Engineer: The target is a JAB domain-containing protein from Sphingobium: MVAGMRNPASLQLLVLDDEWRPLHRLHADHDWRRTMDALLRWDSRWLAIEQRRTGGLLPHWADIRLTRVLSKRLRPMEIGLADHVIHSGQGRFSFREAGLL

The starting antibody Fv has heavy (H:) and light (L:) chains, each numbered sequentially: VH: EVQLVQSGAEVKKPGSSVKVSCKASGGIFRNLQISWVRQAPGQGLEWMGVIVPIFDKINYAQKFQGRVTITADESTSTAYMELSSLRSEDTAVYYCARVDLNSPSQRALEYWGQGTLVTVSS VL: NFMLTQPHSVSESPGKTVTISCTRSSGSIYFSTIQWYQQRPGSAPTTVIYDNRPRLSGVPDRFSGSIDSSSNSASLTISGLKTEDEADYYCQSFDYRSKEKVFGGGTKLTVL

Modelled complex:
């Protein structure tokens, strides 16, 4: 977990190429340092967050904060956050489509 | 019941502006994502922009940036689209379309208004 | 920026099956997904399919959506074709870079 950031139980990271096609899928774990080290080794410039939960599709305050904190942590690594997607049932909420990214 | 009712047809001269209204009933207005889409005669659909009241966000298609203004009035549950510097090529039917951000179908334009014909001629 | 390419027209007889294709020129169809709309003459569009496969409530189950990630394309399949299915069909996706919804050029379905 990056300092000051909660790691949701069903969080996945998609490493994307420059055309935003998925290259790798990484399950976020409690050791955020290892996760960041893996991201640096793959020499990718793009990442997406995928999160699955029960309940509604609208982001909670914690989800919005996760996006902000991760974006700030990724900036020095020159990694852009392409999207944060919340899945619930058959639905999806996209932070980028909603204007939050 | 969900309903989008748009303002009536308009005839405009080149160089003027038009403002189309879209009154949304059914659901909670600030939870809606409201897009504007136009269709020139015999042509396809063209997305113009979107307003998302709950997040105070507005995005415009690059083609219309600088000419289009999208607004919303929560007290009347009405969205507006204003297109300025009209040209004959802007003759089209203008649609508003919505989706509730809690809907599993939020990536689609779930419900559409009846359309507003705007004719630009001298 | 990307394009969504659809055939200009397709036709088929009542009772038969038709498939309308939609190919995205760049960027992953899996990640941004494809929506499908029906527009009968003189009417506003209506939503048929969202997120590649699910039908909007009230859409008959003879309408189905699918994707092929390897060809970066989506398909709308209409089985048991009825004369009321005669309409224009549009696919739509999202351009993450420009933050715009993008429509395909549309496909006119004629039921002979």
């Amino acid at each position: 977990m990056v300092a000051g950031m909660r790691n949701p139980a069903s969080l996945q990271l998609l490493v994307l190429d420059d055309e935003w096609r998925p290259l790798h899928r990484l399950h976020a774990d409690h050791d955020w340092r290892r996760t960041m080290d893996a991201l640096l080794r793959w020499d990718s410039r793009w990442l997406a967050i995928e999160q699955r939960r029960t309940g509604g599709l609208l982001p909670h305050w914690a989800d919005i904060r996760l996006t902000r904190v991760l974006s700030k942590r990724l900036r020095p690594m020159e990694i852009g956050l392409a999207d944060h997607v919340i899945h619930s049932g058959q639905g999806r909420f996209s932070f980028r489509e909603a204007g939050l990214l | 019941e969900v309903q989008l009712v748009q303002s009536g047809a308009e005839v405009k001269k080149p160089g003027s502006s038009v403002k189309v209204s879209c009154k949304a009933s059914g659901g909670i207005f600030r939870n809606l994502q409201i897009s504007w889409v136009r269709q020139a005669p015999g042509q396809g659909l063209e997305w113009m922009g979107v307003i998302v009241p709950i997040f105070d966000k507005i995005n415009y298609a690059q083609k219309f940036q600088g000419r289009v203004t999208i607004t919303a009035d929560e007290s009347t549950s009405t969205a507006y689209m204003e297109l300025s510097s009209l040209r004959s090529e802007d003759t089209a039917v203008y649609y508003c379309a919505r989706v509730d951000l809690n809907s599993p179908s939020q990536r689609a334009l779930e419900y559409w208004g009846q359309g507003t014909l705007v004719t630009v001629s001298s | 920026n990307f394009m969504l390419t659809q055939p200009h027209s397709v036709s088929e007889s009542p009772g038969k099956t038709v498939t309308i294709s939609c190919t995205r020129s760049s960027g992953s169809i899996y990640f941004s997904t494809i929506q499908w709309y029906q527009q009968r003459p003189g009417s506003a569009p209506t939503t048929v399919i969202y997120d590649n496969r699910p039908r909007l409530s009230g859409v008959p189950d003879r309408f189905s959506g699918s994707i092929d990630s390897s060809s970066n394309s989506a398909s709308l399949t209409i089985s048991g074709l009825k004369t009321e299915d005669e309409a224009d069909y549009y696919c739509q996706s999202f351009d993450y870079r420009s933050k715009e919804k993008v429509f395909g050029g549309g496909t006119k379905l004629t039921v002979l």

Analyst: All structures and outcomes here are computed predictions, not experimental measurements.

Engineer: If H:N102H, H:S103A and L:F94W were made together, would binding suffer?

Analyst: Yes, predicted binding would suffer badly, so the starting design remains the current lead. Originally, H:Asn102 rests against target Leu58, H:Ser103 grazes target Leu57, and L:Phe94 lies against target Arg96 and Glu97. The mutant has no reliable bound structure, and the blame cannot be assigned to one mutation.

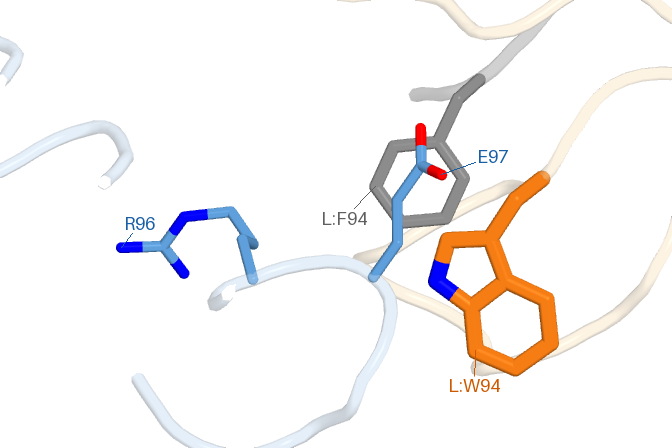
L:F94W beside target Arg96 and Glu97, with the old side chain gray, the new one orange and target residues blue. The close-ups each come from a single predicted structure, whose polar contacts are dashed; some don't hold up in repeat predictions, and the text doesn't count them.

Engineer: Is the mutant with H:Q33M, H:R107S and L:P54K worse at binding than the current lead?

Analyst: No, it's predicted to be better, and all three carry forward. H:Arg107 forms a salt bridge with target Glu97 but sits near the positive target Arg92. Serine hydrogen-bonds to both, plausibly relieving repulsion. L:Lys54 turns a faint contact into a hydrogen bond with the target's Gln90 backbone, while H:Met33 stays peripheral. The salt bridges from L:Asp51 and L:Lys101 are lost, and the net gain belongs to the trio.

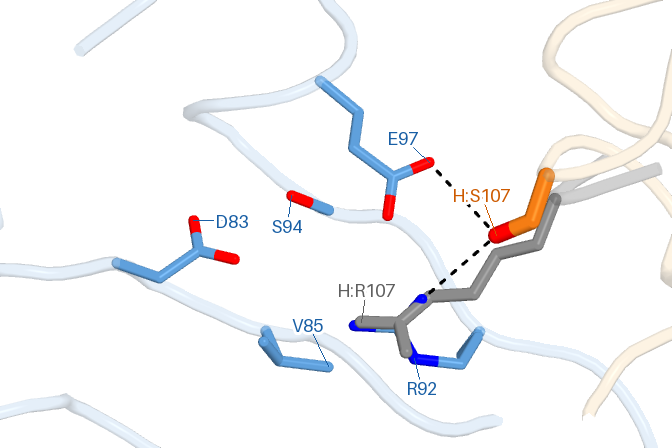
H:R107S with target Asp83, Val85, Arg92, Ser94 and Glu97.

Engineer: Is the H:Q106W mutant a poorer binder than the current lead?

Analyst: Yes, a far poorer one in the prediction. H:Gln106, in CDR-H3, hydrogen-bonds to the target's Arg92 backbone and lies against target Arg92 and Phe93. With tryptophan, no dependable complex emerges, which suggests too little room for its double ring beside this strand.

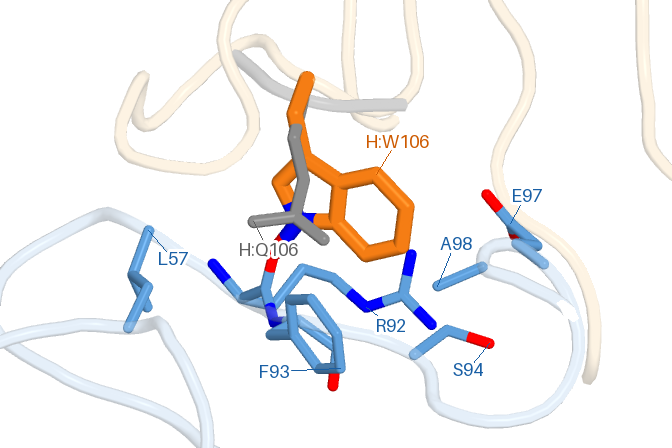
H:Q106W with target Leu57, Arg92, Phe93, Ser94, Glu97 and Ala98.

Engineer: Does L:K54H cost us anything in binding?

Analyst: No cost; predicted binding holds. In CDR-L2, histidine leans against target Gln90 where lysine hydrogen-bonds to its backbone. That bond appears replaceable, but with no gain, lysine stays.

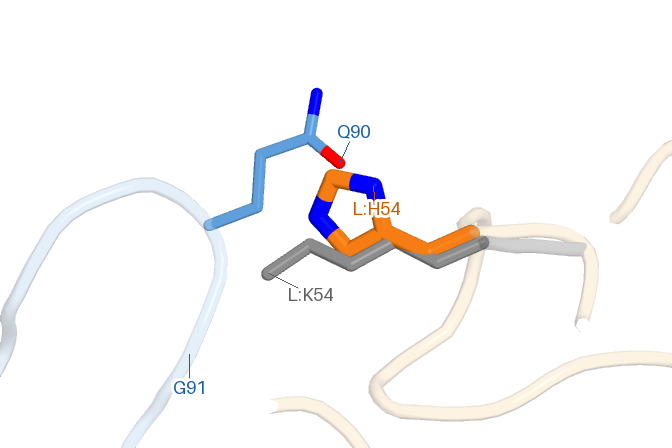
L:K54H beside target Gln90 and Gly91.

Engineer: Sort H:S107V into one of three bins: stronger binder, weaker binder, or no change.

Analyst: Weaker binder, by a large predicted margin. Valine lacks the hydroxyl that suits H:Ser107 to hydrogen bonding with target Arg92 and Glu97, and the mutant cannot be placed with confidence. A branched, nonpolar group probably fits poorly between those charges.

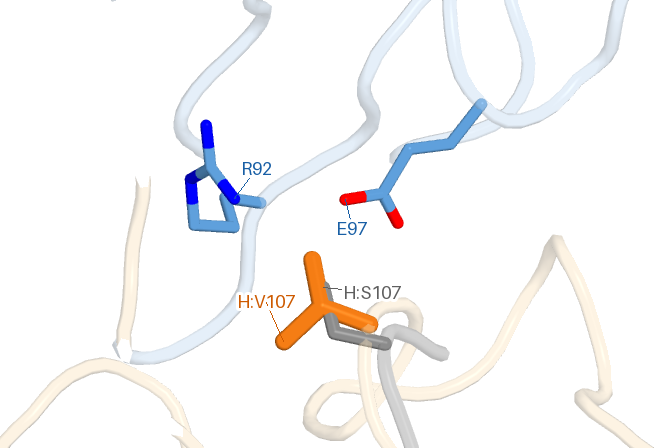
H:S107V beside target Arg92 and Glu97.

Engineer: If L:F31H were made, would binding suffer?

Analyst: No, it is expected to hold steady. L:Phe31, in CDR-L1, touches target Leu16, Trp20, Ala48 and Asp83, whereas histidine settles against target Arg21 and Pro22. The new contacts may compensate for the old. The current lead keeps phenylalanine.

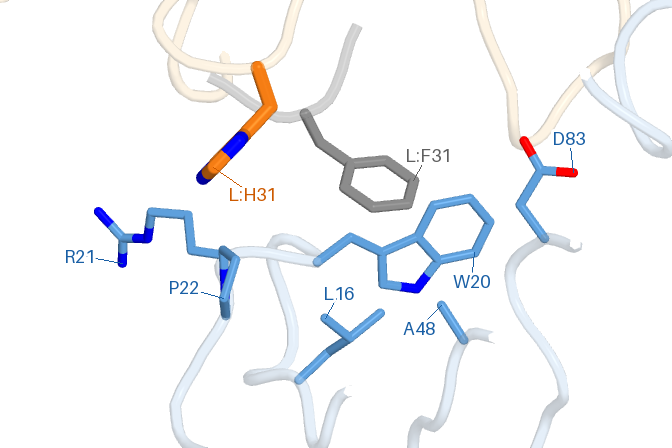
L:F31H with target Leu16, Trp20, Arg21, Pro22, Ala48 and Asp83.

Engineer: Is the mutant with H:V52G, L:T33Q and L:F94R worse at binding than the current lead?

Analyst: Yes, far worse as modelled, with no trustworthy bound arrangement. Beforehand, H:Val52 brushes target Ala98, L:Thr33 meets target Arg92, and L:Phe94 meets target Arg96 and Glu97. Another arginine near target Arg96 could be repelled, but its effect isn't isolated.

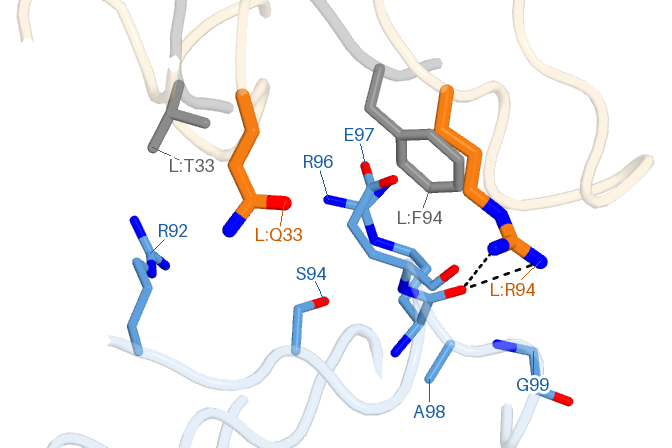
L:F94R and L:T33Q with target Arg92, Ser94 and Arg96 through Gly99.

Engineer: Do H:P104S, L:D51Q and L:K54I together make a poorer binder?

Analyst: No, an equivalent one by prediction, so the current lead stands. H:Ser104 makes only glancing contact, like proline. L:Gln51 trades contact with target Arg92 for a hydrogen bond to the target's Gln90 backbone, which L:Ile54 no longer holds. H:Ser107 loses its hydrogen bonds and H:Leu101 leaves target Phe93; the contacts don't explain why that is tolerated.

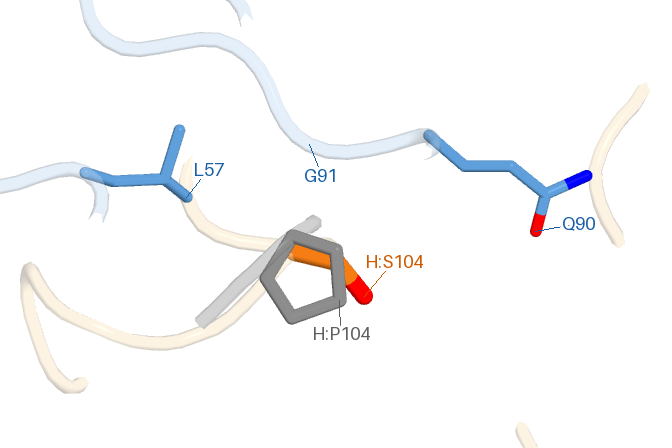
H:P104S near target Leu57, Gln90 and Gly91.

Engineer: Does H:P104G cost us any binding?

Analyst: No, it gains predicted binding and joins the current lead. Proline only skims the target, while glycine makes a backbone-to-backbone hydrogen bond with target Arg92. H:Asn102 gains a similar bond with target Leu57, and H:Ile54 reaches target Leu58, although some contacts go, including H:Leu101 with that leucine. Glycine's flexibility probably lets CDR-H3 settle along the target's backbone.

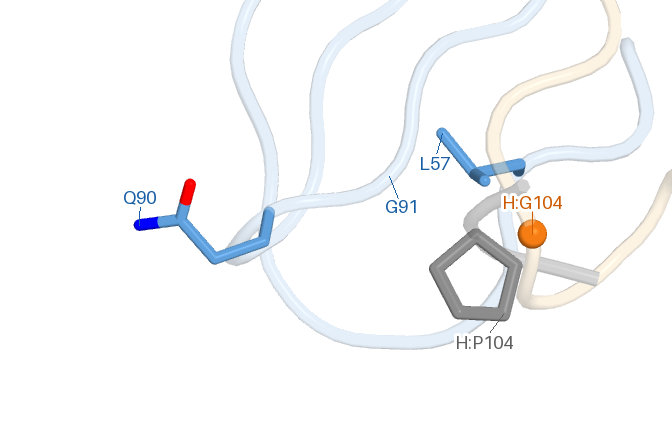
H:P104G near target Leu57, Gln90 and Gly91.

Engineer: Which bin takes H:N102D: stronger, weaker, or no change?

Analyst: No change is predicted, and asparagine stays. The similarly shaped aspartate keeps the contacts with target Gly56 and Leu58 and the hydrogen bonds to the backbone of target Leu57 and Leu58. Shape seems to matter more than charge here.

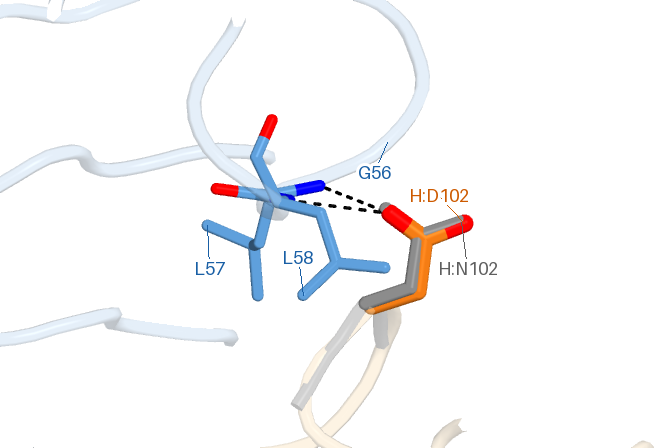
H:N102D beside target Gly56, Leu57 and Leu58.

Engineer: If L:F31L were made, would binding suffer?

Analyst: Yes, modelled binding would suffer. In the current lead, L:Phe31 lies against target Glu19 and Trp20. Leucine keeps only the tryptophan contact, and L:Ser28 also loses its hold on target Glu19. Since histidine is tolerated in an earlier lead, a flat aromatic ring may be what suits this loop.

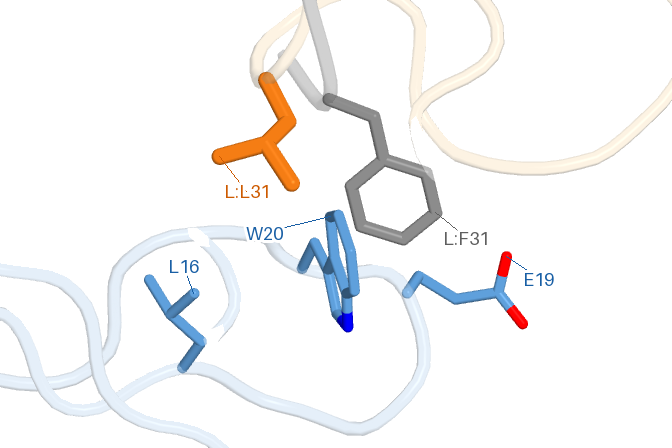
L:F31L with target Leu16, Glu19 and Trp20, the old binder laid onto the new pose.

Engineer: Is the mutant with H:F55Y, H:L101F and H:S107N worse at binding than the current lead?

Analyst: Yes, it's predicted to be much worse. The original H:Phe55 nestles against target Pro59, Phe93 and Leu100, H:Leu101 shares target Phe93, and H:Ser107 bonds to target Arg92 and Glu97. All three replacements are larger, so crowding is possible, but there is no credible complex to show which matters.

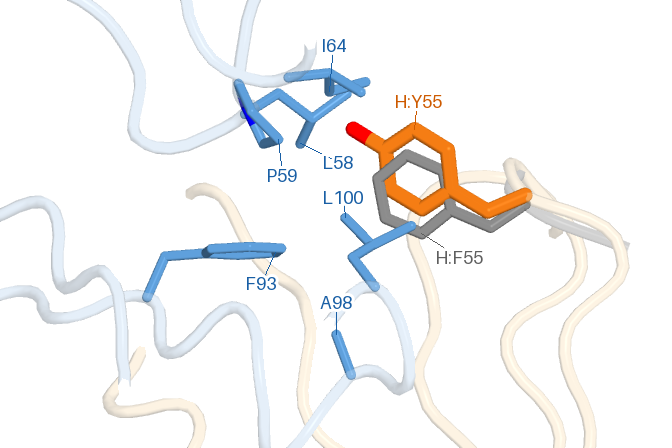
H:F55Y with target Leu58, Pro59, Ile64, Phe93, Ala98 and Leu100.

Engineer: Is the H:G104L mutant a poorer binder than the current lead?

Analyst: Yes, a poorer binder as computed. Leucine loses glycine's backbone bond with target Arg92 and only grazes the surface. H:Ser105 gains a bond to that arginine, but H:Gln106 and H:Ser107 each lose one. The added bulk seems to shift the loop.

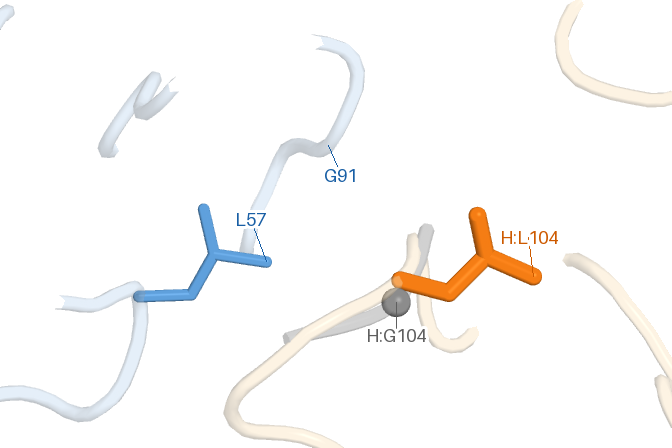
H:G104L near target Leu57 and Gly91.

Engineer: Does H:G104E cost us anything?

Analyst: Yes, some predicted binding is lost. Glutamate rests on target Gln90 and Gly91, but the backbone pairings of H:Gly104 with target Arg92 and H:Asn102 with target Leu57 disappear. With both nonpolar and charged replacements falling short, glycine's small size or flexibility is the likely advantage.

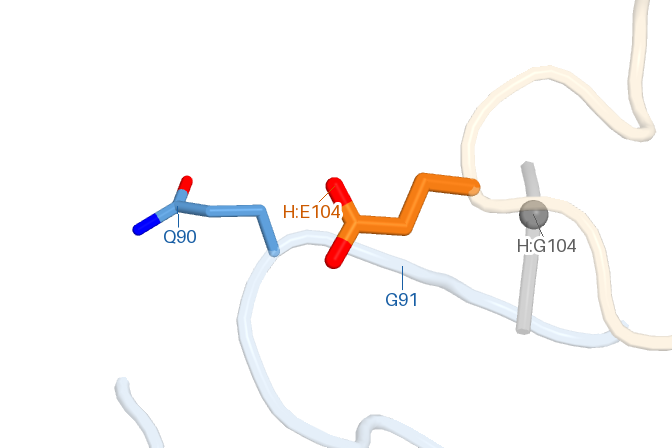
H:G104E beside target Gln90 and Gly91.

Engineer: Sort H:Q106T: stronger binder, weaker binder, or no change.

Analyst: Stronger binder, by prediction, and it becomes the current lead. Threonine keeps glutamine's bonds to the backbone of target Arg92 and Ser94 and its contacts with target Phe93, Glu97 and Ala98. It adds another hydrogen bond to the target's Arg92 backbone, as does H:Ser105, while L:Lys54 bonds to target Gln90 again. A short polar side chain probably fits closely against this strand, consistent with the loss from tryptophan.

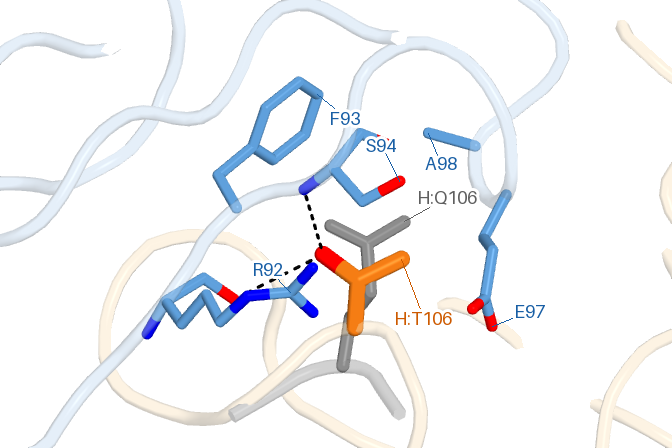
H:Q106T with target Arg92, Phe93, Ser94, Glu97 and Ala98.

Engineer: If H:N102G, H:S103Q and H:G104P were combined, would binding suffer?

Analyst: Yes, it is expected to suffer. H:Gly102 gives up asparagine's hydrogen bonds to target Leu57 and Leu58, while H:Gln103, like serine, hardly engages. H:Pro104 keeps the backbone bond with target Arg92, so that bond doesn't require glycine, but H:Ser105 and H:Thr106 each lose one there. Both lost contacts and altered loop shape may contribute.

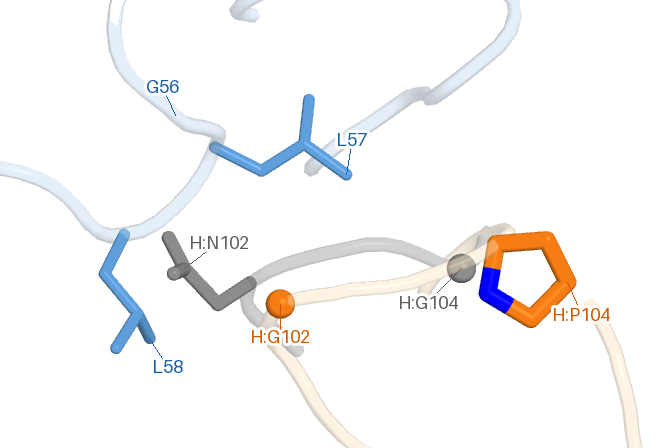
H:N102G and H:G104P with target Gly56, Leu57 and Leu58.

Engineer: Is the H:L101W mutant worse at binding than the current lead?

Analyst: Yes, far worse in the prediction. Tryptophan keeps leucine's contact with target Phe93 and reaches target Leu58, but H:Ile54 and H:Asn102 both lose their contact with that residue. The large ring may displace its neighbours, though the contacts don't fully explain so large a drop.

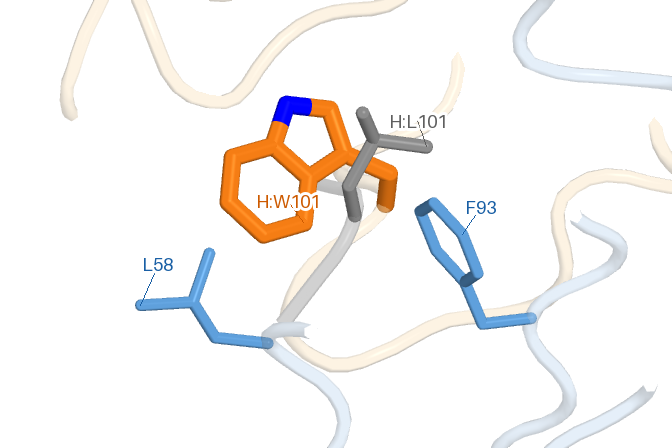
H:L101W beside target Leu58 and Phe93.

Engineer: Does H:F55Y alone make a poorer binder?

Analyst: No, an equivalent binder as modelled, so phenylalanine stays. In CDR-H2, tyrosine retains target Phe93 and Leu100 while losing target Pro59. This hints that the earlier triple's loss involves H:L101F or H:S107N, although the lead has since changed.

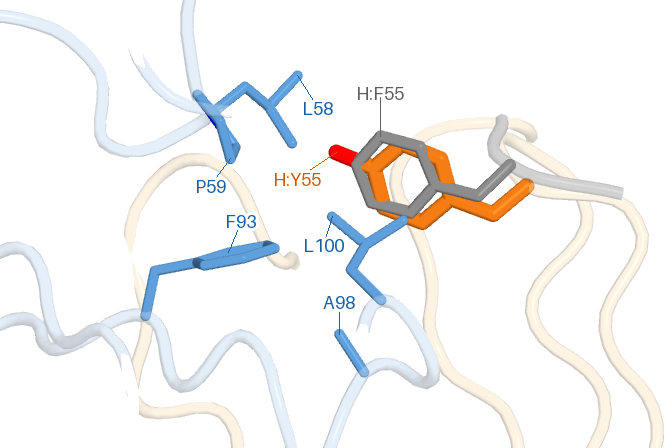
H:F55Y with target Leu58, Pro59, Phe93, Ala98 and Leu100.

Engineer: Which design ranks best overall?

Analyst: The one carrying H:Q33M, H:P104G, H:Q106T, H:R107S and L:P54K. It is predicted to bind far better than the start, with a confidently modelled interface: VH: EVQLVQSGAEVKKPGSSVKVSCKASGGIFRNLMISWVRQAPGQGLEWMGVIVPIFDKINYAQKFQGRVTITADESTSTAYMELSSLRSEDTAVYYCARVDLNSGSTSALEYWGQGTLVTVSS VL: NFMLTQPHSVSESPGKTVTISCTRSSGSIYFSTIQWYQQRPGSAPTTVIYDNRKRLSGVPDRFSGSIDSSSNSASLTISGLKTEDEADYYCQSFDYRSKEKVFGGGTKLTVL

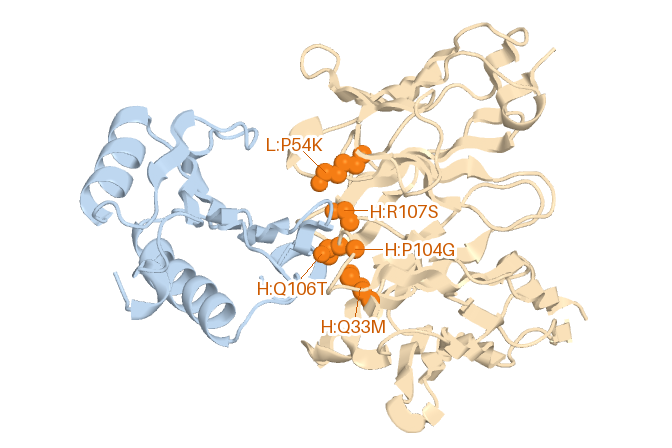
The final complex, with the target pale blue, the binder pale orange and side chains that differ from the start as orange spheres.

Engineer: What does this target want from a binder?

Analyst: The predictions favor a CDR-H3 that hydrogen-bonds along the target's Arg92 to Ser94 strand, using flexible H:Gly104 and short, polar H:Thr106. Small H:Ser107 bridges target Arg92 and Glu97, though its advantage over arginine is never isolated. H:Asn102, or aspartate there, holds the target's Gly56 to Leu58 loop.

Around that core, they favor moderately sized H:Leu101 and an aromatic H:Phe55 or H:Tyr55 against target Phe93, plus a ring such as L:Phe31 near target Trp20. L:Phe94 and L:Tyr96 contact the target's helix at Glu97 and Arg96, while L:Asp51 and L:Lys101 pair with the charges of target Arg92 and Glu97.

They disfavor tryptophan in place of H:Leu101 or H:Thr106, leucine or glutamate for H:Gly104, valine for H:Ser107, and leucine for L:Phe31. Replacing L:Phe94 also looks risky, although that evidence comes only from combined mutations.